A minibinder against a Bacteroidaceae acetyltransferase

The site on this Bacteroidaceae acetyltransferase mixes short beta strands with loops, so greasy side chains sit beside polar backbone groups. A binder has to cover the former while replacing the hydrogen bonds that the latter would otherwise make with water. All structures and binding outcomes here are computed, and none has been measured.

The target sequence is MTGFRMYSLENTTKWLTRLEVSVTIGNNIYFGADCTVLKGVSIGDNCIIGAGSVVTKSIPPNSVAVGNPCKVIYSLDEYFAKRLKEAPLEAKENVIAFYNKYGRYPNENELTEEAIYYSDSQRFTPHNFKFSSYQEFLDWCKNDN

The starting binder, 67 residues long, is MKLYAVEKNRRVFIVVGEPEILPDGSLKIENADVITMGLSEFTEETEKKYREIAKEKGLEFEVVRYR

Computed backbone of the complex, before any changes:
């Protein structure tokens, strides 16, 4: 009994697929909602995979990748550099909205930041943004620009 | 081959294959098919949903929790 025959294409395809069927998912990976990872793919450490992505080829470590088919669009360092520019401006908008509503500036505990939930044990934390303290951030928000 | 709901580090992976946590913490799945990543919670409703899916596909279903 031979395992492969030309006339049994379905069996041949199945055997080829089984030869590369393992999937490896590394450490410290964020998956957005509804991602799919196909067989034979390895995703390296420290990756962000965008929502709805279909990962058809291996993703190197320290990458941000999105889409169907999933493609790397940033290194992780590039992505964080982008977030460091954008996140303070977003937080400033929240501070200003708080002031307009309550007539005072928020305490640090009154700000809601998704990035706060990426603790120091995770690569995605924003705690080392461009400010060394909450007061420095708040002073920056008060600067009219 | 089984359908697994693998919970690791507050992530739930829905996989067909044979999952294993490697010494470095990576998740390796032997004989893998399609893996779908859900949200971080694995509720009674979620478990029931994937048991029904496994039944429809003729697969055994198993929940595995790693630290």
């Amino acid at each position: 009994m031979t395992g492969f025959r030309m006339y049994s294409l379905e069996n041949t395809t199945k055997w080829l697929t089984r030869l590369e069927v393992s999937v490896t998912i590394g450490n410290n990976i964020y998956f957005g909602a509804d991602c799919t990872v196909l067989k034979g793919v390895s995703i390296g450490d420290n990756c962000i995979i965008g929502a709805g992505s279909v990962v058809t080829k291996s993703i190197p470590p320290n990458s941000v990748a999105v889409g169907n088919p999933c493609k790397v669009i940033y290194s992780l360092d590039e992505y964080f550099a982008k977030r460091l520019k954008e996140a303070p401006l977003e937080a400033k908008e929240n501070v200003i909205a708080f002031y307009n509503k309550y007539g005072r500036y928020p305490n640090e505990n009154e700000l809601t930041e998704e990035a706060i939930y990426y603790s120091d044990s995770q690569r995605f934390t924003p705690h080392n943004f461009k400010f060394s303290s909450y007061q420095e951030f708040l002073d920056w928000c008060k600067n009219d620009n | 081959m089984k359908l697994y709901a693998v919970e690791k580090n507050r992530r739930v992976f829905i996989v067909v294959g044979e999952p294993e946590i490697l010494p470095d913490g990576s998740l390796k799945i032997e004989n893998a098919d399609v893996i779908t990543m859900g949200l971080s919670e694995f509720t009674e409703e979620t478990e029931k949903k994937y048991r029904e899916i496994a039944k429809e596909k003729g697969l055994e279903f198993e929940v595995v929790r790693y630290r």

At the outset, binder Leu27, Ile29 and Ala32 pair backbone to backbone with target Ile25, Val23 and Val21. On the next binder strand, Ile35 and Met37 pair with target Val37 and Cys35, while binder Phe13 rests against target Ile25 and Phe31. Every mutation below is in the binder.

The first mutant combines S26V and A32L, and the computed binding call is a loss. Ser26 lies against target Gly26, and the loop residue Ala32 fits against target Ser22 and Val23. With the larger side chains, the binder finds no reliable placement. Crowding is plausible at either position, and the starting design stays.

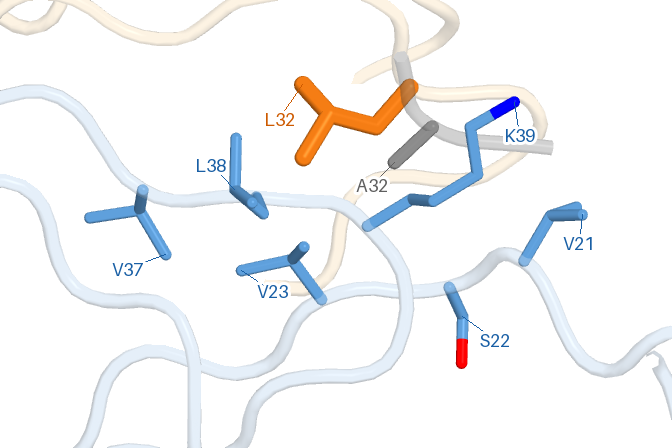
A32L near target Val21, Ser22 and Val23, with the old side chain gray, the new one orange and target residues blue. Dashes in these pictures mark polar contacts in a single prediction; the discussion ignores those that don't recur across predictions.

Next come T36A and G38P, and my guess from the modelling is that they strengthen binding. Thr36 only grazes the target and Gly38 has no steady partner. Now the binder shifts: Ala36 nestles against target Phe31 and pairs with the Cys35 backbone, while Pro38 meets target Gly32. Binder Arg11 and Lys28 reach target Tyr30 and Ser22, although Ala32 loses its bond to Val21. A smaller side chain and a stiffer backbone may together let this strand settle differently. Both mutations carry forward.

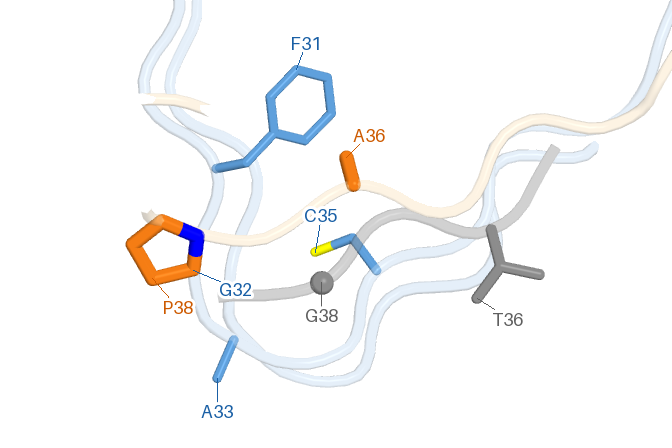
T36A and G38P near target Phe31, Gly32 and Cys35, with the old binder laid onto the new pose.

In silico, R11K with A36T should sharply lower affinity. The mutant replaces the arginine lying on target Tyr30 and returns a branched side chain to the spot beside target Phe31, and no dependable pose emerges. Threonine may not fit the shifted arrangement, but the lysine could also be responsible. Neither is kept.

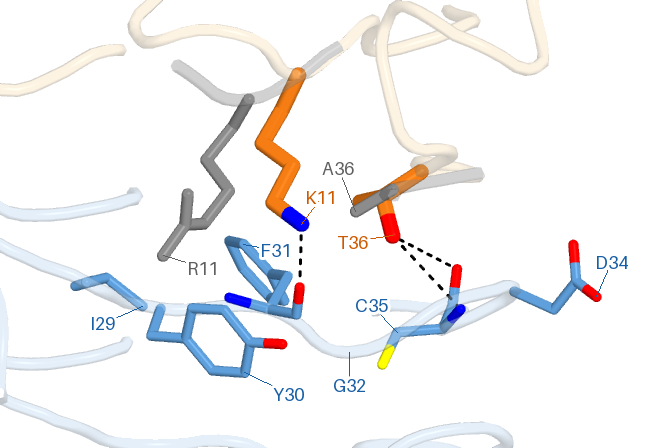
R11K and A36T near target Tyr30, Phe31 and Cys35.

Taken as a pair, N9E and E30L appear to favor binding in the model. Asn9, in a loop, has no consistent contact, whereas Glu9 lies along target Asn27 and hydrogen-bonds to the Asn28 backbone. Glu30 skims target Val21 and Ser22, while Leu30 leans on target Glu20. Longer reach at 9 and removal of an acid near another acid could each help. This becomes the best design so far.

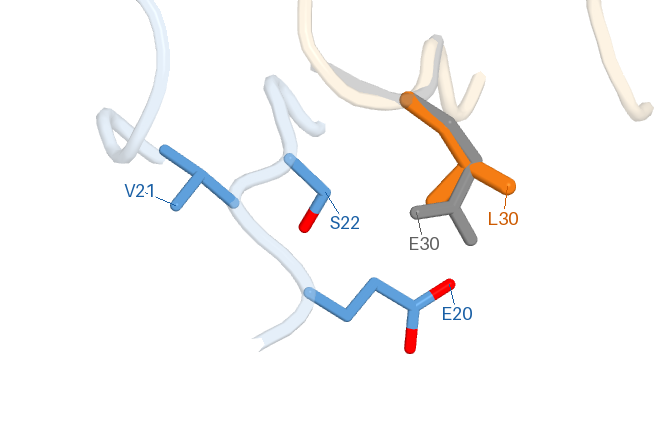
E30L near target Glu20, Val21 and Ser22.

For R11N, the predicted binding call is a gain. Arg11 by now rests on target Phe31. Asparagine keeps that contact and adds hydrogen bonds to the backbone of target Ile29 and Phe31. Its short amide can both donate and accept, which probably suits this stretch of backbone. Asn11 joins the best design so far.

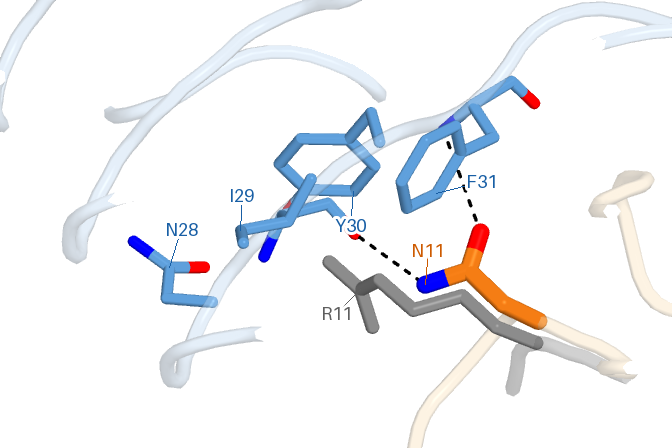
R11N near target Ile29, Tyr30 and Phe31.

With K28H and L30A, I expect essentially unchanged binding. Lys28 forms a salt bridge with target Glu20 and touches Ser22. Histidine gives up the bridge but hydrogen-bonds to Ser22, and Ala30 loses the leucine's contact with Glu20. The new bond might offset the losses, or these contacts may count for little. The pair is not adopted.

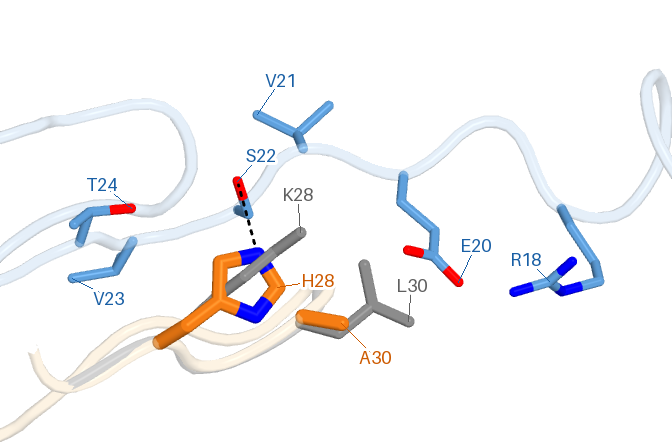
K28H and L30A near target Glu20 and Ser22.

K28H alone should not alter computed affinity either. Here histidine merely brushes target Ser22, Val23 and Thr24, and both the salt bridge and the Leu30 contact with target Glu20 disappear. With nothing evident to compensate, I infer that holding Glu20 matters little. Lys28 stays.

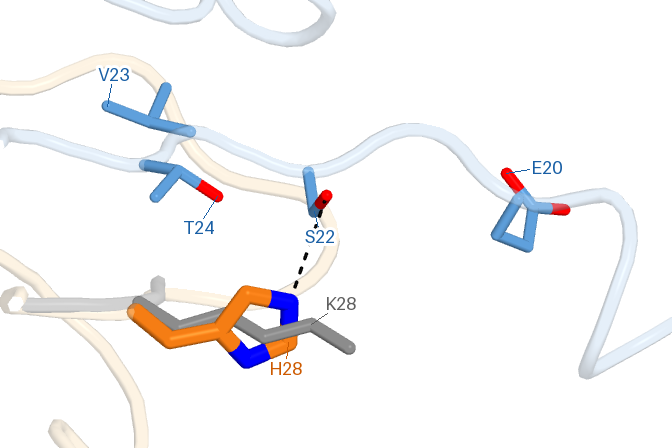
K28H near target Glu20, Ser22 and Thr24.

Taken on its own, L27D is predicted to disfavor binding. The backbone bond to target Ile25 survives, and binder Ser26 gains contact with target Gly26, but binder Lys8 and Glu9 lose their hold on target Asn27 and Asn28. Aspartate is a poor strand former, and leucine may help position this part of the binder. Leu27 is retained.

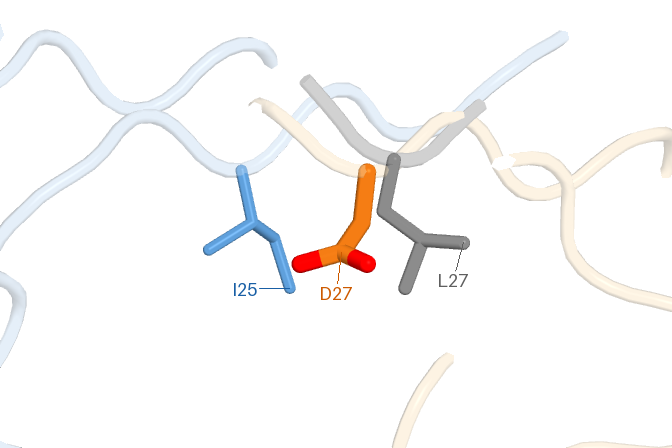
L27D beside target Ile25.

The computed call for E9Y with G25L is no change. Tyrosine trades the glutamate's contacts with target Asn27 and the Asn28 backbone for packing and hydrogen bonding with Asn28, apparently an even exchange. Binder position 25 stays at the fringe of target Asn27 as either glycine or leucine. Neither mutation carries forward.

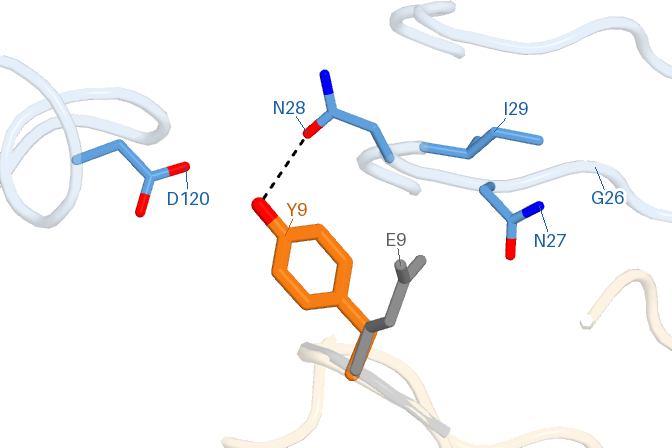
E9Y near target Asn27 and Asn28.

My guess from the prediction is that E41D leaves binding about where it is. Glu41, in a loop, touches target Ala33, and the shorter aspartate hardly reaches it. That contact seems peripheral, and Glu41 stays.

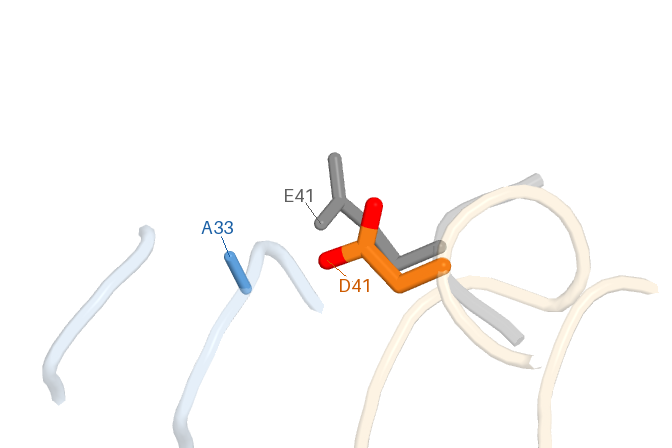
E41D beside target Ala33.

In silico, I35K should make little difference to affinity. Since the pose shifted, Ile35 only skirts target Cys35, and lysine does the same, while binder Pro38 picks up target Tyr30. Tolerance of a charge suggests that this side chain is not buried. The mutation is set aside.

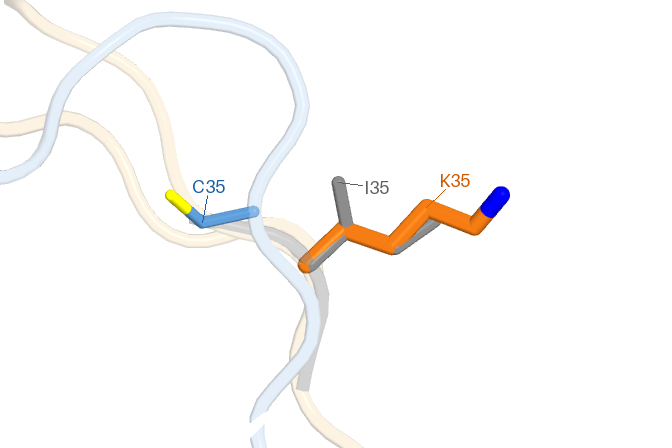
I35K beside target Cys35.

By itself, V63I appears binding-neutral in the model. Neither side chain on this last binder strand makes steady contact with the target, so the extra carbon has nothing there to act on. Val63 remains.

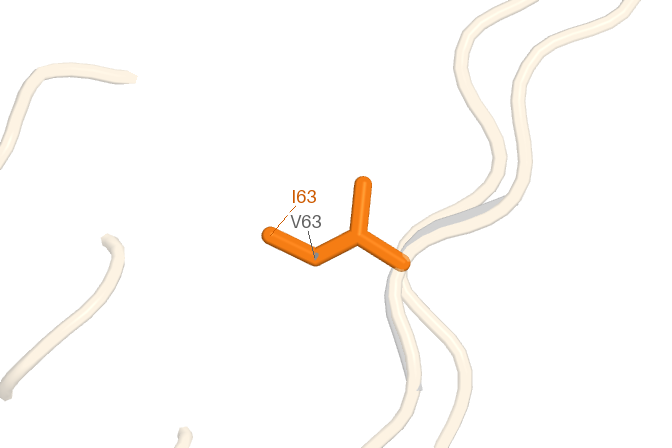
V63I, with no target residue close enough to be drawn.

For L27A with N31R, the predicted call is a loss. Both positions keep their backbone bonds, to target Ile25 and Val21 respectively, but binder Lys8 releases target Asn27 and Leu30 leaves target Glu20. The Lys8 loss echoes L27D and hints that the leucine's bulk matters, though the arginine may contribute. Both mutations are dropped.

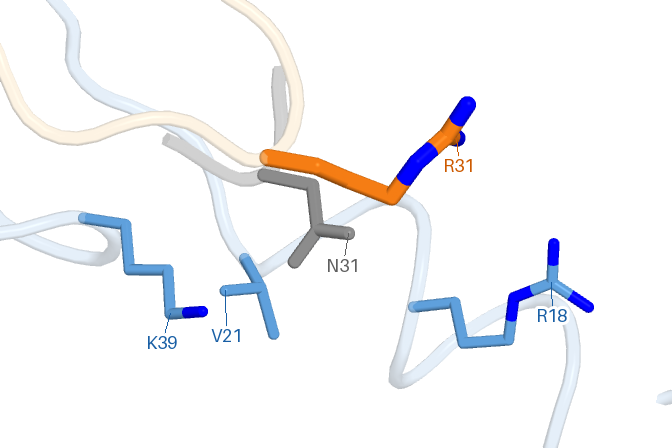
N31R near target Arg18, Val21 and Lys39.

With E9Y and V34F, I expect much weaker binding. Tyr9 engages target Asn28 as before. Val34 sits against target Val23 and pairs with the Val37 backbone; phenylalanine keeps these contacts and also presses on target Ile25 and Val37. Because Tyr9 was tolerated earlier, I suspect the ring overfills this hydrophobic space, although V34F is not tested alone. The best design so far stands.

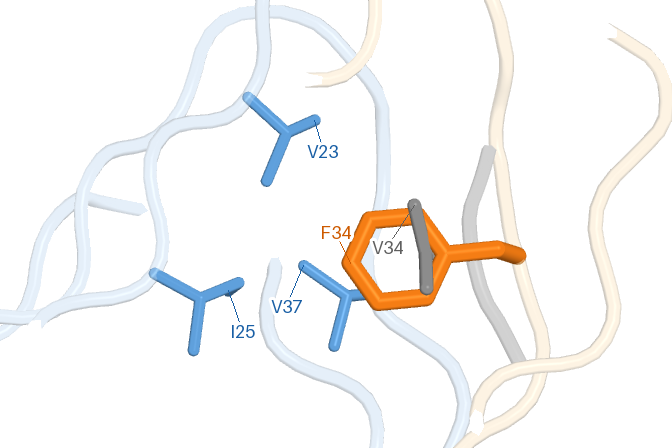
V34F among target Val23, Ile25 and Val37.

Together, N11D and L27E should greatly lower computed affinity. Asp11 retains its contacts with target Phe31 but loses the bond to the Ile29 backbone, as one might expect when a carboxylate replaces an amide donor. Glu27 still pairs with target Ile25, yet binder Lys8 and Glu9 come away from target Asn27. Binder Ile29 and Pro38 gain contacts with target Val23 and Tyr30. Either acid could do the damage, and neither is kept.

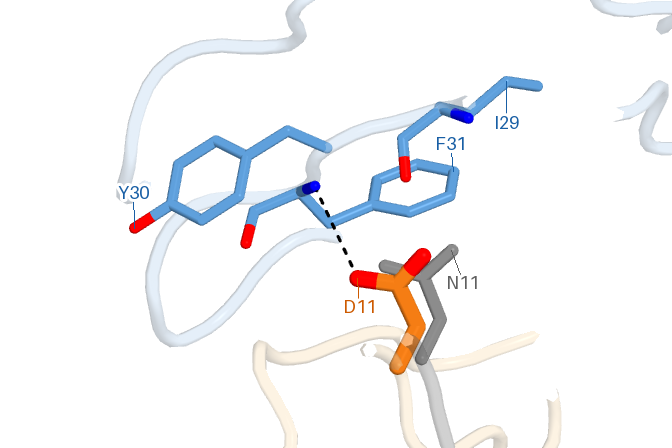
N11D near target Ile29, Tyr30 and Phe31.

On its own, I35W appears neutral for predicted binding. Where isoleucine only skirts target Cys35, tryptophan reaches target Asp34, and binder Pro38 again meets target Tyr30. The added contact brings no clear benefit, consistent with an exposed position, so Ile35 stays.

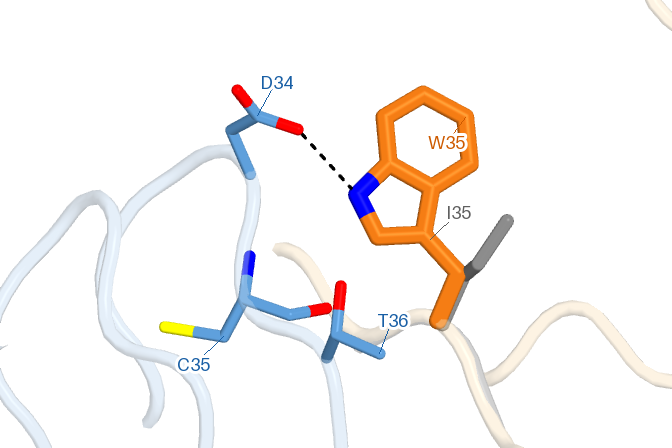
I35W near target Asp34, Cys35 and Thr36.

The best design overall carries N9E, R11N, E30L, T36A and G38P. It is predicted to bind far better than the start, with a confidently modelled interface.

Its sequence is MKLYAVEKERNVFIVVGEPEILPDGSLKILNADVIAMPLSEFTEETEKKYREIAKEKGLEFEVVRYR

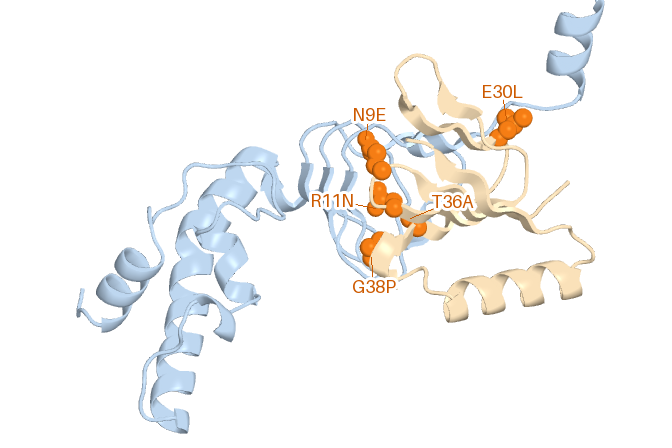
The final complex, with the target pale blue, the binder pale orange and side chains that differ from the start as orange spheres.

For this target, the predictions favor backbone pairing along both faces of the contact: binder Leu27, Ile29 and Asn31 with target Ile25, Val23 and Val21, and binder Val34 and Ala36 with target Val37 and Cys35. Around target Phe31, they favor the ring of binder Phe13, a small Ala36 together with Pro38, and a neutral amide at 11 that bonds to the target backbone. Binder Lys8 and a hydrogen-bonding side chain at 9 hold the target's Asn27 and Asn28 loop.

They also favor keeping leucine at binder position 27 and a compact hydrophobic residue at 34. Aspartate at 27 is the clearest thing to avoid. An acid at 11, an aromatic ring at 34, a return to threonine at 36 and added bulk at 26 or 32 are suspect, though each is seen only in a double mutant. Binder positions 28, 35, 41 and 63 tolerate the substitutions tried, and extra contact does not by itself improve predicted binding.